# Shaping a nanobody against ribosomal protein bS16

The starting design is a nanobody whose CDR2 lies against the target's strands around V39 and F46, while acidic CDR3 residues pair with target R8 and R43. The target is small ribosomal subunit protein bS16 from Lentisphaerota.

Target sequence: MSVVIRLRRTGKRNAACHRIVVTDSRKPRDGSFLENIGVYDPRHKFEKIDLERVDYWIPRGAQPSETVAAIIKRARAGQSPDATSSAAAEAAKTEA

Starting nanobody: QVQLVESGGGLVQAGASLRLSCAASGSVSSGGSEVMGWYRQAPGKQRELVAAIHIEFGVTNYADSVKGRFTISRDRAKNMVYLQMNSLKPEDTAVYYCNFEYDGDDYDYESWGQGTQVTVSS

This is the structural model for those sequences.
């Protein structure tokens, strides 16, 4: 099984509203998926990805699409308060 | 279908705080995107977005005019969305409306509350 992390379109009226999903690379974009790990909705200016789930799947061979890779990069750069806060809290605990 | 009831509006002095609440009742299909938000309309002006929140993931978006002063949050267990409005200015005077928006594979749905008046005196 070859696993990818890609956008899956949501809703009929808003073609730009997407889930970020982990799925088998052989599945259609509108088909079933293994896990929903985020949202990409430029209409509402929402962009969020669960980096803990990304960190689980990437070492297990998951391949993000170009768009998802860019979202991951932005989230890791500390532009997301949730991702930055979680990382800082874990680092503080470990260092103590 | 989803019904929305706003509360928490009123008359306050500039610099004060208010917390608006929006109670949602009813349901939509699962598996779609649920977004709630606050819009406002001052007399003679167009309705404008104030803040929006994605219910599942909690990600938010704010109008530039309210960033740093207003905070949107949700309580999924109570089907509530809140708008904490700090450092209020006279230009924040408006009717504030709660909005619910659902985008699903099968259908789209939108609902509005009746609005709650916020008046900020100098």

All structures here are predicted, and all binding outcomes are computed from them rather than measured. Numbering runs sequentially along each chain, without an antibody scheme. Residues belong to the binder unless marked as the target's.

## CDR2 and the acidic residues of CDR3

Problem: I53 grazes target F46, H54 rests on target V39 and F46, and D103 pairs with target R43. Before ordering I53L, H54R and D103T together, should we expect them to hurt binding?

Solution: Yes, predicted binding suffers. No reliable pose emerges, leaving the cause open.

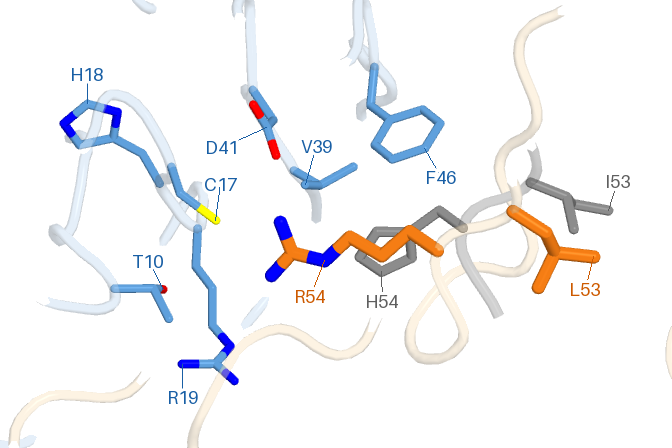
H54R and I53L near target V39 and F46, with old side chains gray, new ones orange and target residues blue. Dashes in these pictures mark polar contacts in a single prediction; the discussion ignores those that don't recur across predictions.

Problem: V59 contacts target F46 and K48, E101 bonds to target R43 and H44, and D106 brushes target K12. True or false: V59S, E101K and D106G would cost binding.

Solution: True, the predicted loss is large. The pose is uncertain, but lysine at 101 may repel target R43.

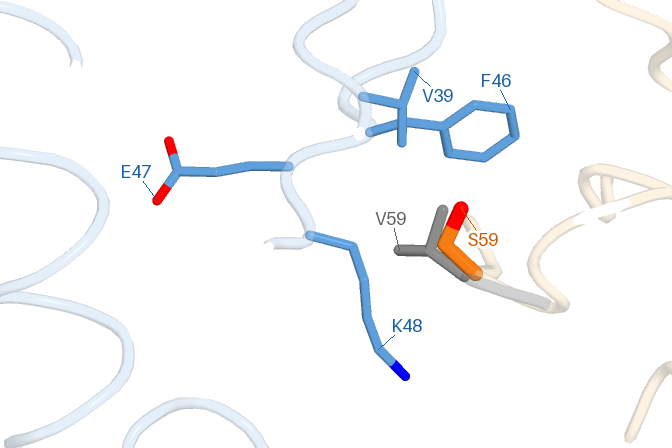
V59S, laid onto the earlier pose, near target F46 and K48.

Problem: A52 touches target F46, and F57 covers target N36 to V39. Is A52V with F57Y an improvement or a regression?

Solution: A predicted improvement, and it becomes the current lead. V52 keeps its contact, while Y57 hydrogen-bonds to target R19, N36, G38 and K48. Added bulk and the new hydroxyl may both help.

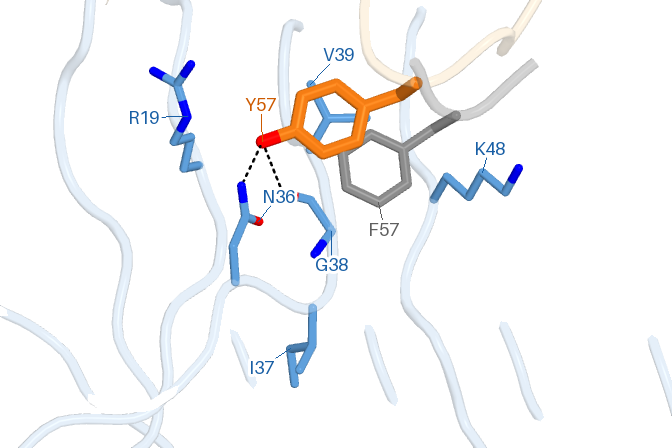
F57Y beside target R19, N36 and G38.

Problem: S33 touches target C17, Y57 makes those hydrogen bonds, and D103 pairs with target R43. What is the likely effect of S33D, Y57H and D103N?

Solution: A predicted loss. D33 gains a hydrogen bond to target T10, but H57 loses those to target R19, N36 and G38, and N103 reduces a salt bridge to a hydrogen bond. These losses probably outweigh the gain.

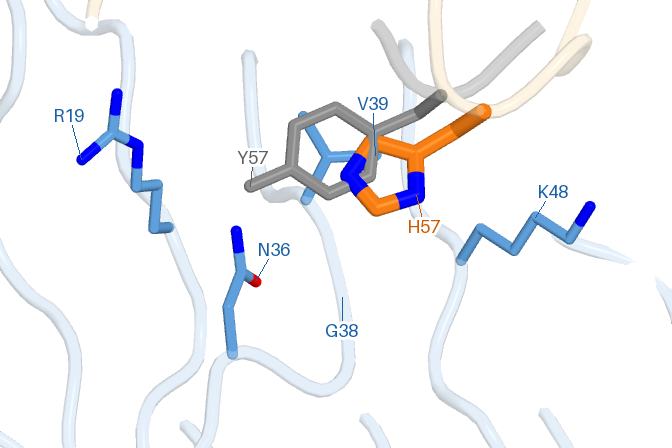
Y57H beside target N36, G38 and V39.

Problem: E101 bonds to target R43 and H44, while D105 and D106 skim the target's K12 loop. Should E101V, D105S and D106E take priority?

Solution: No, predicted binding falls steeply, with no dependable pose. Valine's inability to hydrogen-bond to target H44 may contribute.

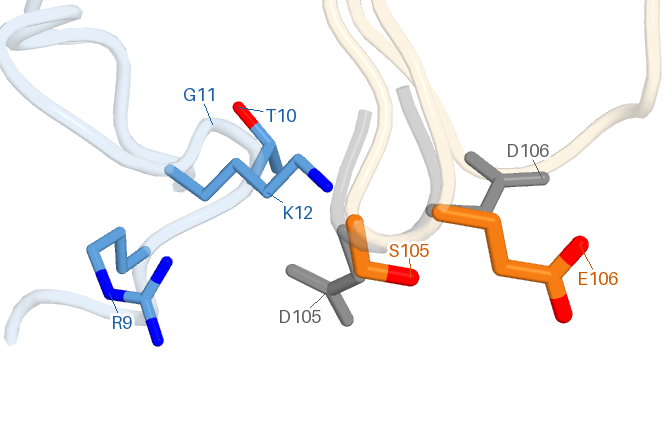
D105S and D106E, laid onto the earlier pose, near target R9 to K12.

Problem: Y57 bonds to the target's strands, D103 pairs with target R43, and E110 has no steady partner. Could you say whether Y57W, D103Y and E110D are favourable?

Solution: Favourable, by prediction, and all three carry forward. W57 spreads over target N36 to V39 and K48, Y103 lies against target T10 and H44, and D110 stays free. Broad aromatic packing seems to repay the lost polar bonds.

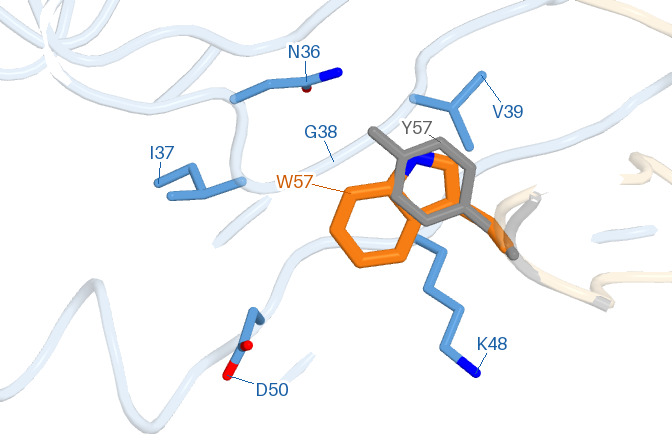
Y57W beside target N36 to V39, with the old binder laid onto the new pose.

## Around target H44 and F46

Problem: V52 contacts target H44 and F46, and H54 contacts target V39 and F46. Before we order V52A with H54F, does it hurt binding?

Solution: Yes, modelled binding drops. F54 keeps the same partners, but A52 no longer reaches target H44, suggesting an underfilled space.

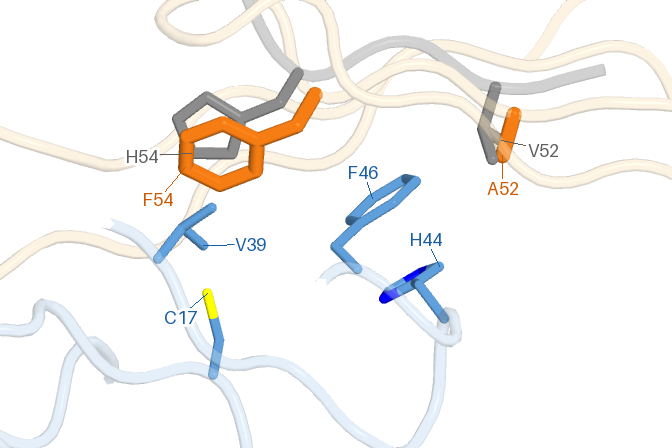
H54F and V52A near target V39, H44 and F46.

Problem: V52 sits against target H44 and F46, and G104 grazes target G11. True or false: V52Q with G104D would cost binding.

Solution: True, and heavily in the prediction. D104 gains a backbone bond to target G11, but Q52 loses target H44 and D108 loses contacts with the target's G11 and K12. A polar amide may suit this aromatic patch poorly.

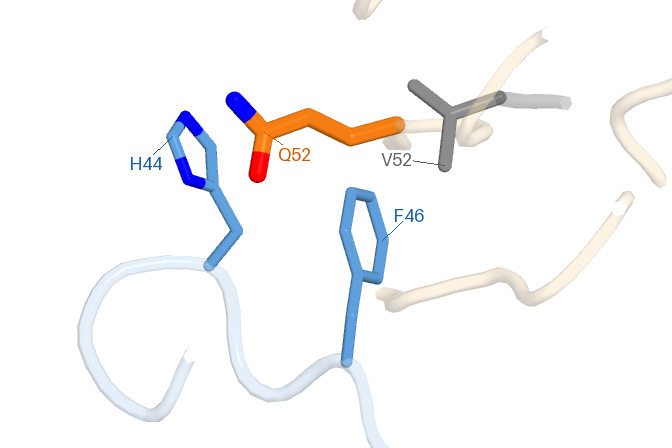
V52Q beside target H44 and F46.

Problem: V35 rests on target H44 and F46, and E101 now bonds only to target H44. Does V35T with E101Q improve on the current lead or regress?

Solution: Neither; it is predicted to be on par, and the lead stays. Both replacements keep their contacts, so the charge at 101 appears dispensable here.

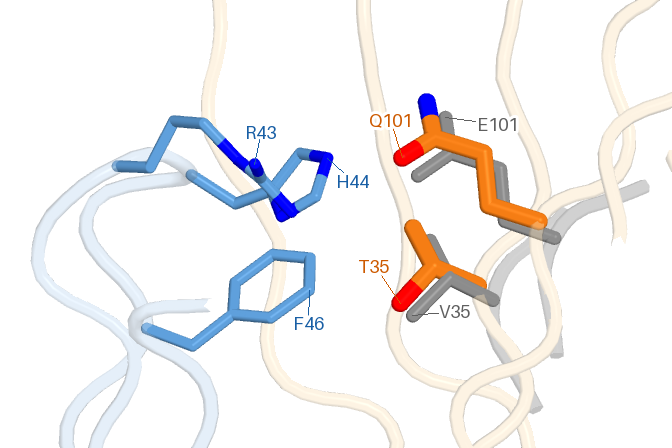
V35T and E101Q near target H44 and F46.

Problem: G31's backbone bonds to target R19, N61 contacts target H44 and K45, and Y103 touches target T10 and H44. What is the likely effect of G31S, N61S and Y103N?

Solution: No real predicted change, so the lead stands. S31 keeps its bond, S61 touches target F46, and N103 meets target C17 and R43. New contacts may offset the old.

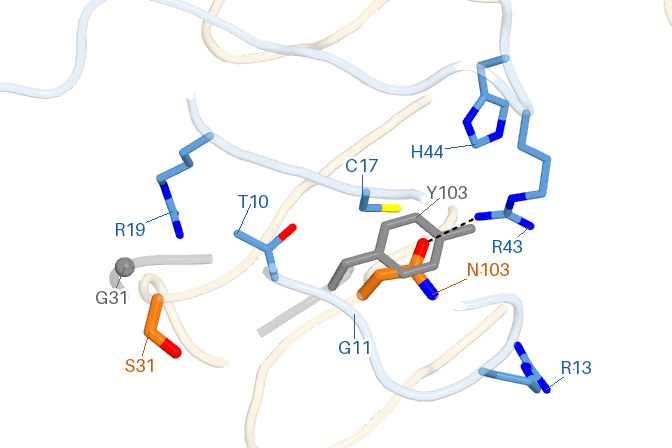
Y103N and G31S near target C17, R19 and R43.

## The target's strands

Problem: H54 contacts target V39 and F46, W57 spans target N36 to V39 and K48, and T60 grazes target F46. Should H54F, W57F and T60L take priority?

Solution: No, computed binding falls sharply. Without a credible pose, the smaller ring at 57 is only one suspect.

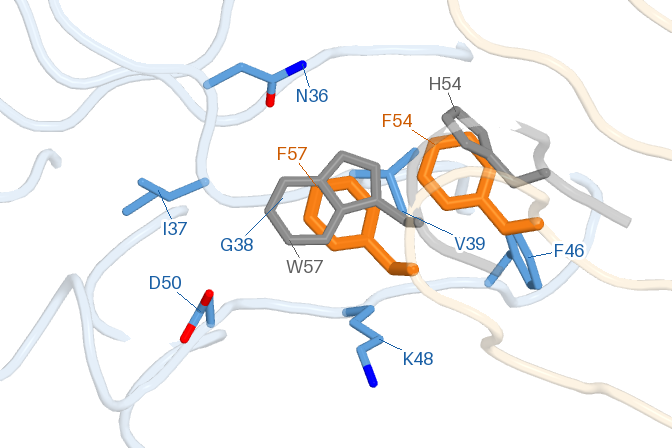
W57F and H54F near target V39, F46 and K48.

Problem: W57 and T60 sit as before. Could you say whether W57L with T60Y is favourable?

Solution: It is predicted to be very unfavourable, and no pose is trustworthy. Leucine may cover too little, though this variant and the previous one both also enlarge position 60.

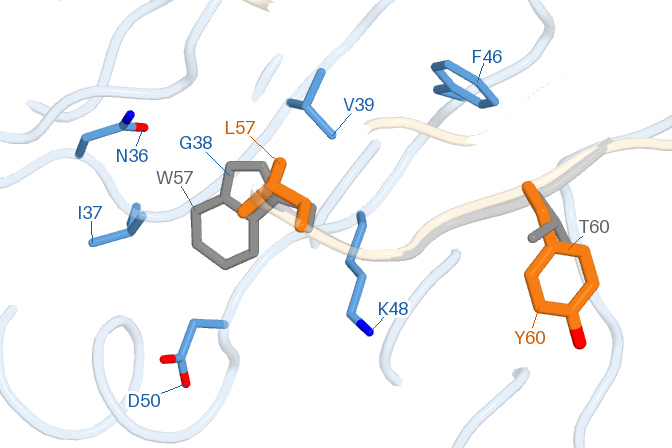
W57L and T60Y, laid onto the earlier pose, near target V39 and F46.

Problem: N61 bonds to target H44's backbone and touches target K45, while E101 bonds to target H44. Before ordering N61E with E101H, should we expect harm?

Solution: No, the prediction is essentially neutral, and the lead stays. Both hydrogen bonds vanish, but the pose shifts and S33 meets target T10 and C17, perhaps compensating.

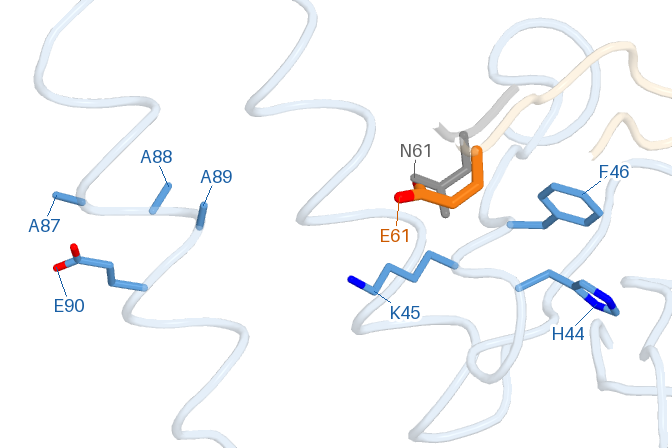
N61E beside target H44 and K45.

## CDR1, CDR3 and the target's G11 loop

Problem: G31 bonds to target R19, S33 grazes target T10, C17 and R19, and D108 contacts target G11 and K12. True or false: G31V, S33A and D108N would cost binding.

Solution: False; predicted binding is retained, leaving the lead unchanged. N108 preserves the contacts, while V31 and A33 make no steady ones, suggesting these CDR1 positions contribute little.

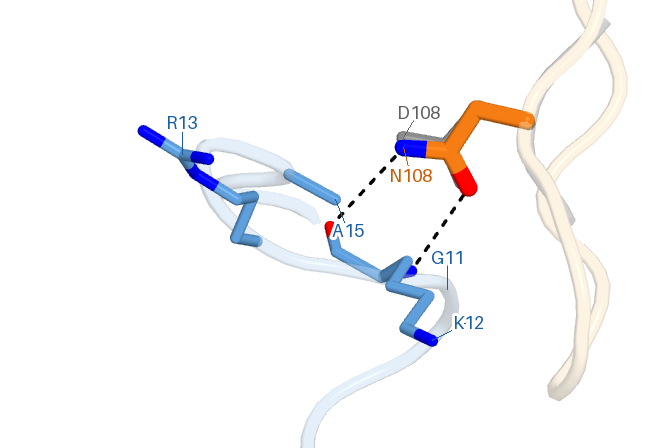
D108N beside target G11 and K12.

Problem: H54 contacts target V39 and F46, and Y103 contacts target T10 and H44. Is H54I with Y103H an improvement or a regression?

Solution: A large predicted regression. I54 keeps its partners and H103 loses target H44, which hardly explains so big a drop. Since asparagine at 103 was tolerated, suspicion leans toward position 54.

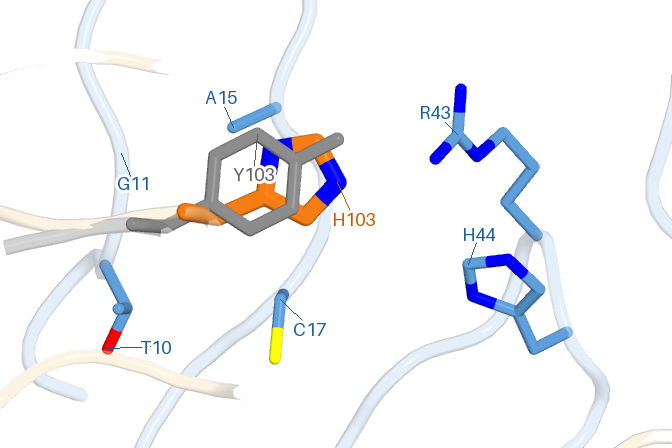
Y103H near target T10 and H44.

Problem: V35 rests on target H44 and F46, and G104 grazes target G11. What is the likely effect of V35I with G104S?

Solution: A predicted gain, making this the current lead. I35 may fill the same site more fully. S104 adds a backbone bond to target G11, though that bond also appeared in the unfavourable G104D variant.

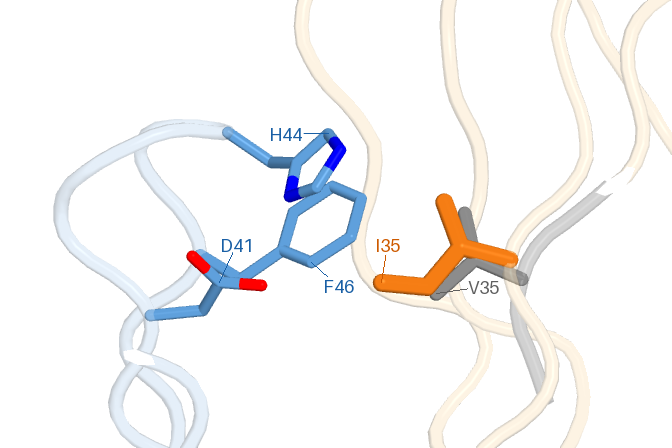
V35I beside target H44 and F46.

Problem: S33 skims target T10, C17 and R19, V52 touches target H44 and F46, and W57 covers target N36 to V39. Should S33D, V52A and W57F take priority?

Solution: No, expected binding falls. D33 forms a salt bridge with target R19, but A52 again loses target H44 and F57 offers a smaller surface. Reduced packing probably outweighs the charge pairing.

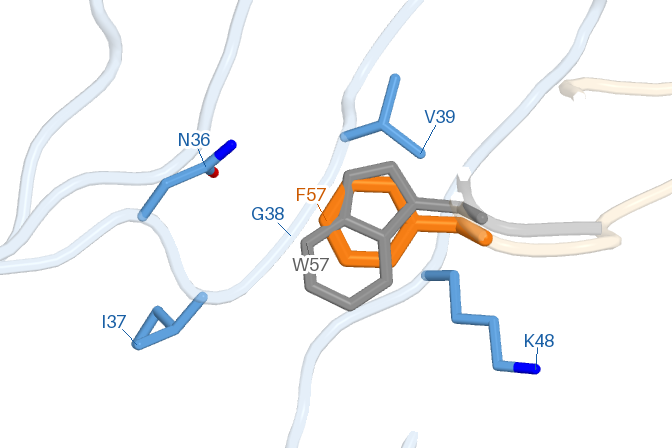
W57F beside target N36 to V39.

Problem: I53 grazes target F46, S104 bonds to target G11, and D108 contacts target G11 and K12. Could you say whether I53M, S104G and D108M are favourable?

Solution: Favourable in the model, and all three carry forward. G104 keeps the backbone bond, so serine is unnecessary for it. Both methionines touch only lightly, while G32 and S33 gain bonds to target R19 and T10, respectively. The benefit may be indirect.

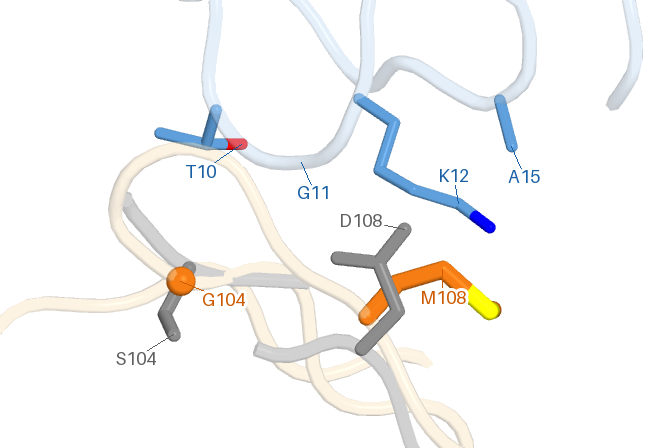
D108M and S104G near target G11, K12 and A15.

Problem: E56 grazes target N36, W57 reaches from target N36 to V39 across to target K48 and D50, and Y107 brushes target G11 and K12. Before we order E56R, W57F and Y107H, do they hurt binding?

Solution: Yes, predicted binding suffers badly. R56 bonds to target N36 and H107 still grazes target G11, but F57 loses target K48 and D50, and the G32 and S33 contacts disappear. Lost coverage is a plausible cause.

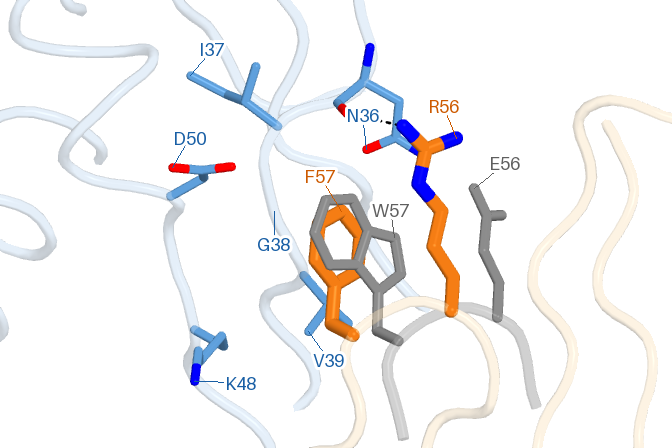
W57F and E56R near target N36, K48 and D50.

## The whole interface

The best design is the I53M, S104G and D108M variant, with a confidently modelled interface and far better predicted binding than the start. Altogether it carries V35I, A52V, I53M, F57W, D103Y, D108M and E110D.

Final nanobody: QVQLVESGGGLVQAGASLRLSCAASGSVSSGGSEIMGWYRQAPGKQRELVAVMHIEWGVTNYADSVKGRFTISRDRAKNMVYLQMNSLKPEDTAVYYCNFEYYGDDYMYDSWGQGTQVTVSS

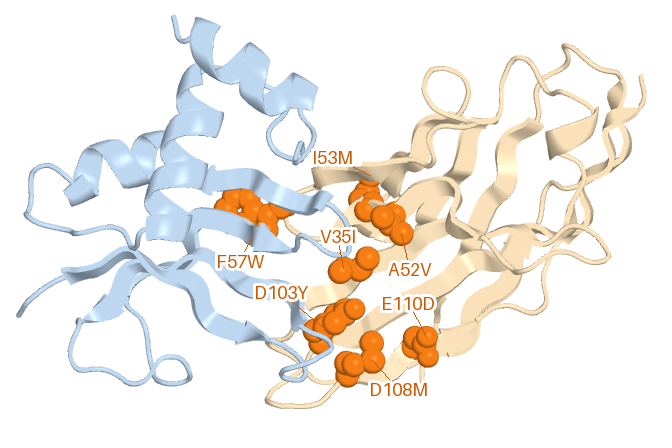
The final complex, with the target pale blue, the binder pale orange and side chains that differ from the start as orange spheres.

Because replacements always come in groups, individual preferences are inferences. The predictions favor a large aromatic at 57, especially tryptophan, across target N36 to V39, K48 and D50. Around target H44 and F46, they favor branched hydrophobic residues, I35 and V52, alongside the original H54 and V59. In CDR3, Y103 covers target T10 and A15 to C17 while the backbone at 104 pairs with target G11, though asparagine at 103 is tolerated. Position 101 accepts glutamate, glutamine or histidine.

The predictions disfavor variants that shrink 57, put alanine or glutamine at 52, replace H54, enlarge T60, or place lysine or valine at 101. Although the target's surface is rich in basic residues, well-fitted packing appears to matter more than extra salt bridges.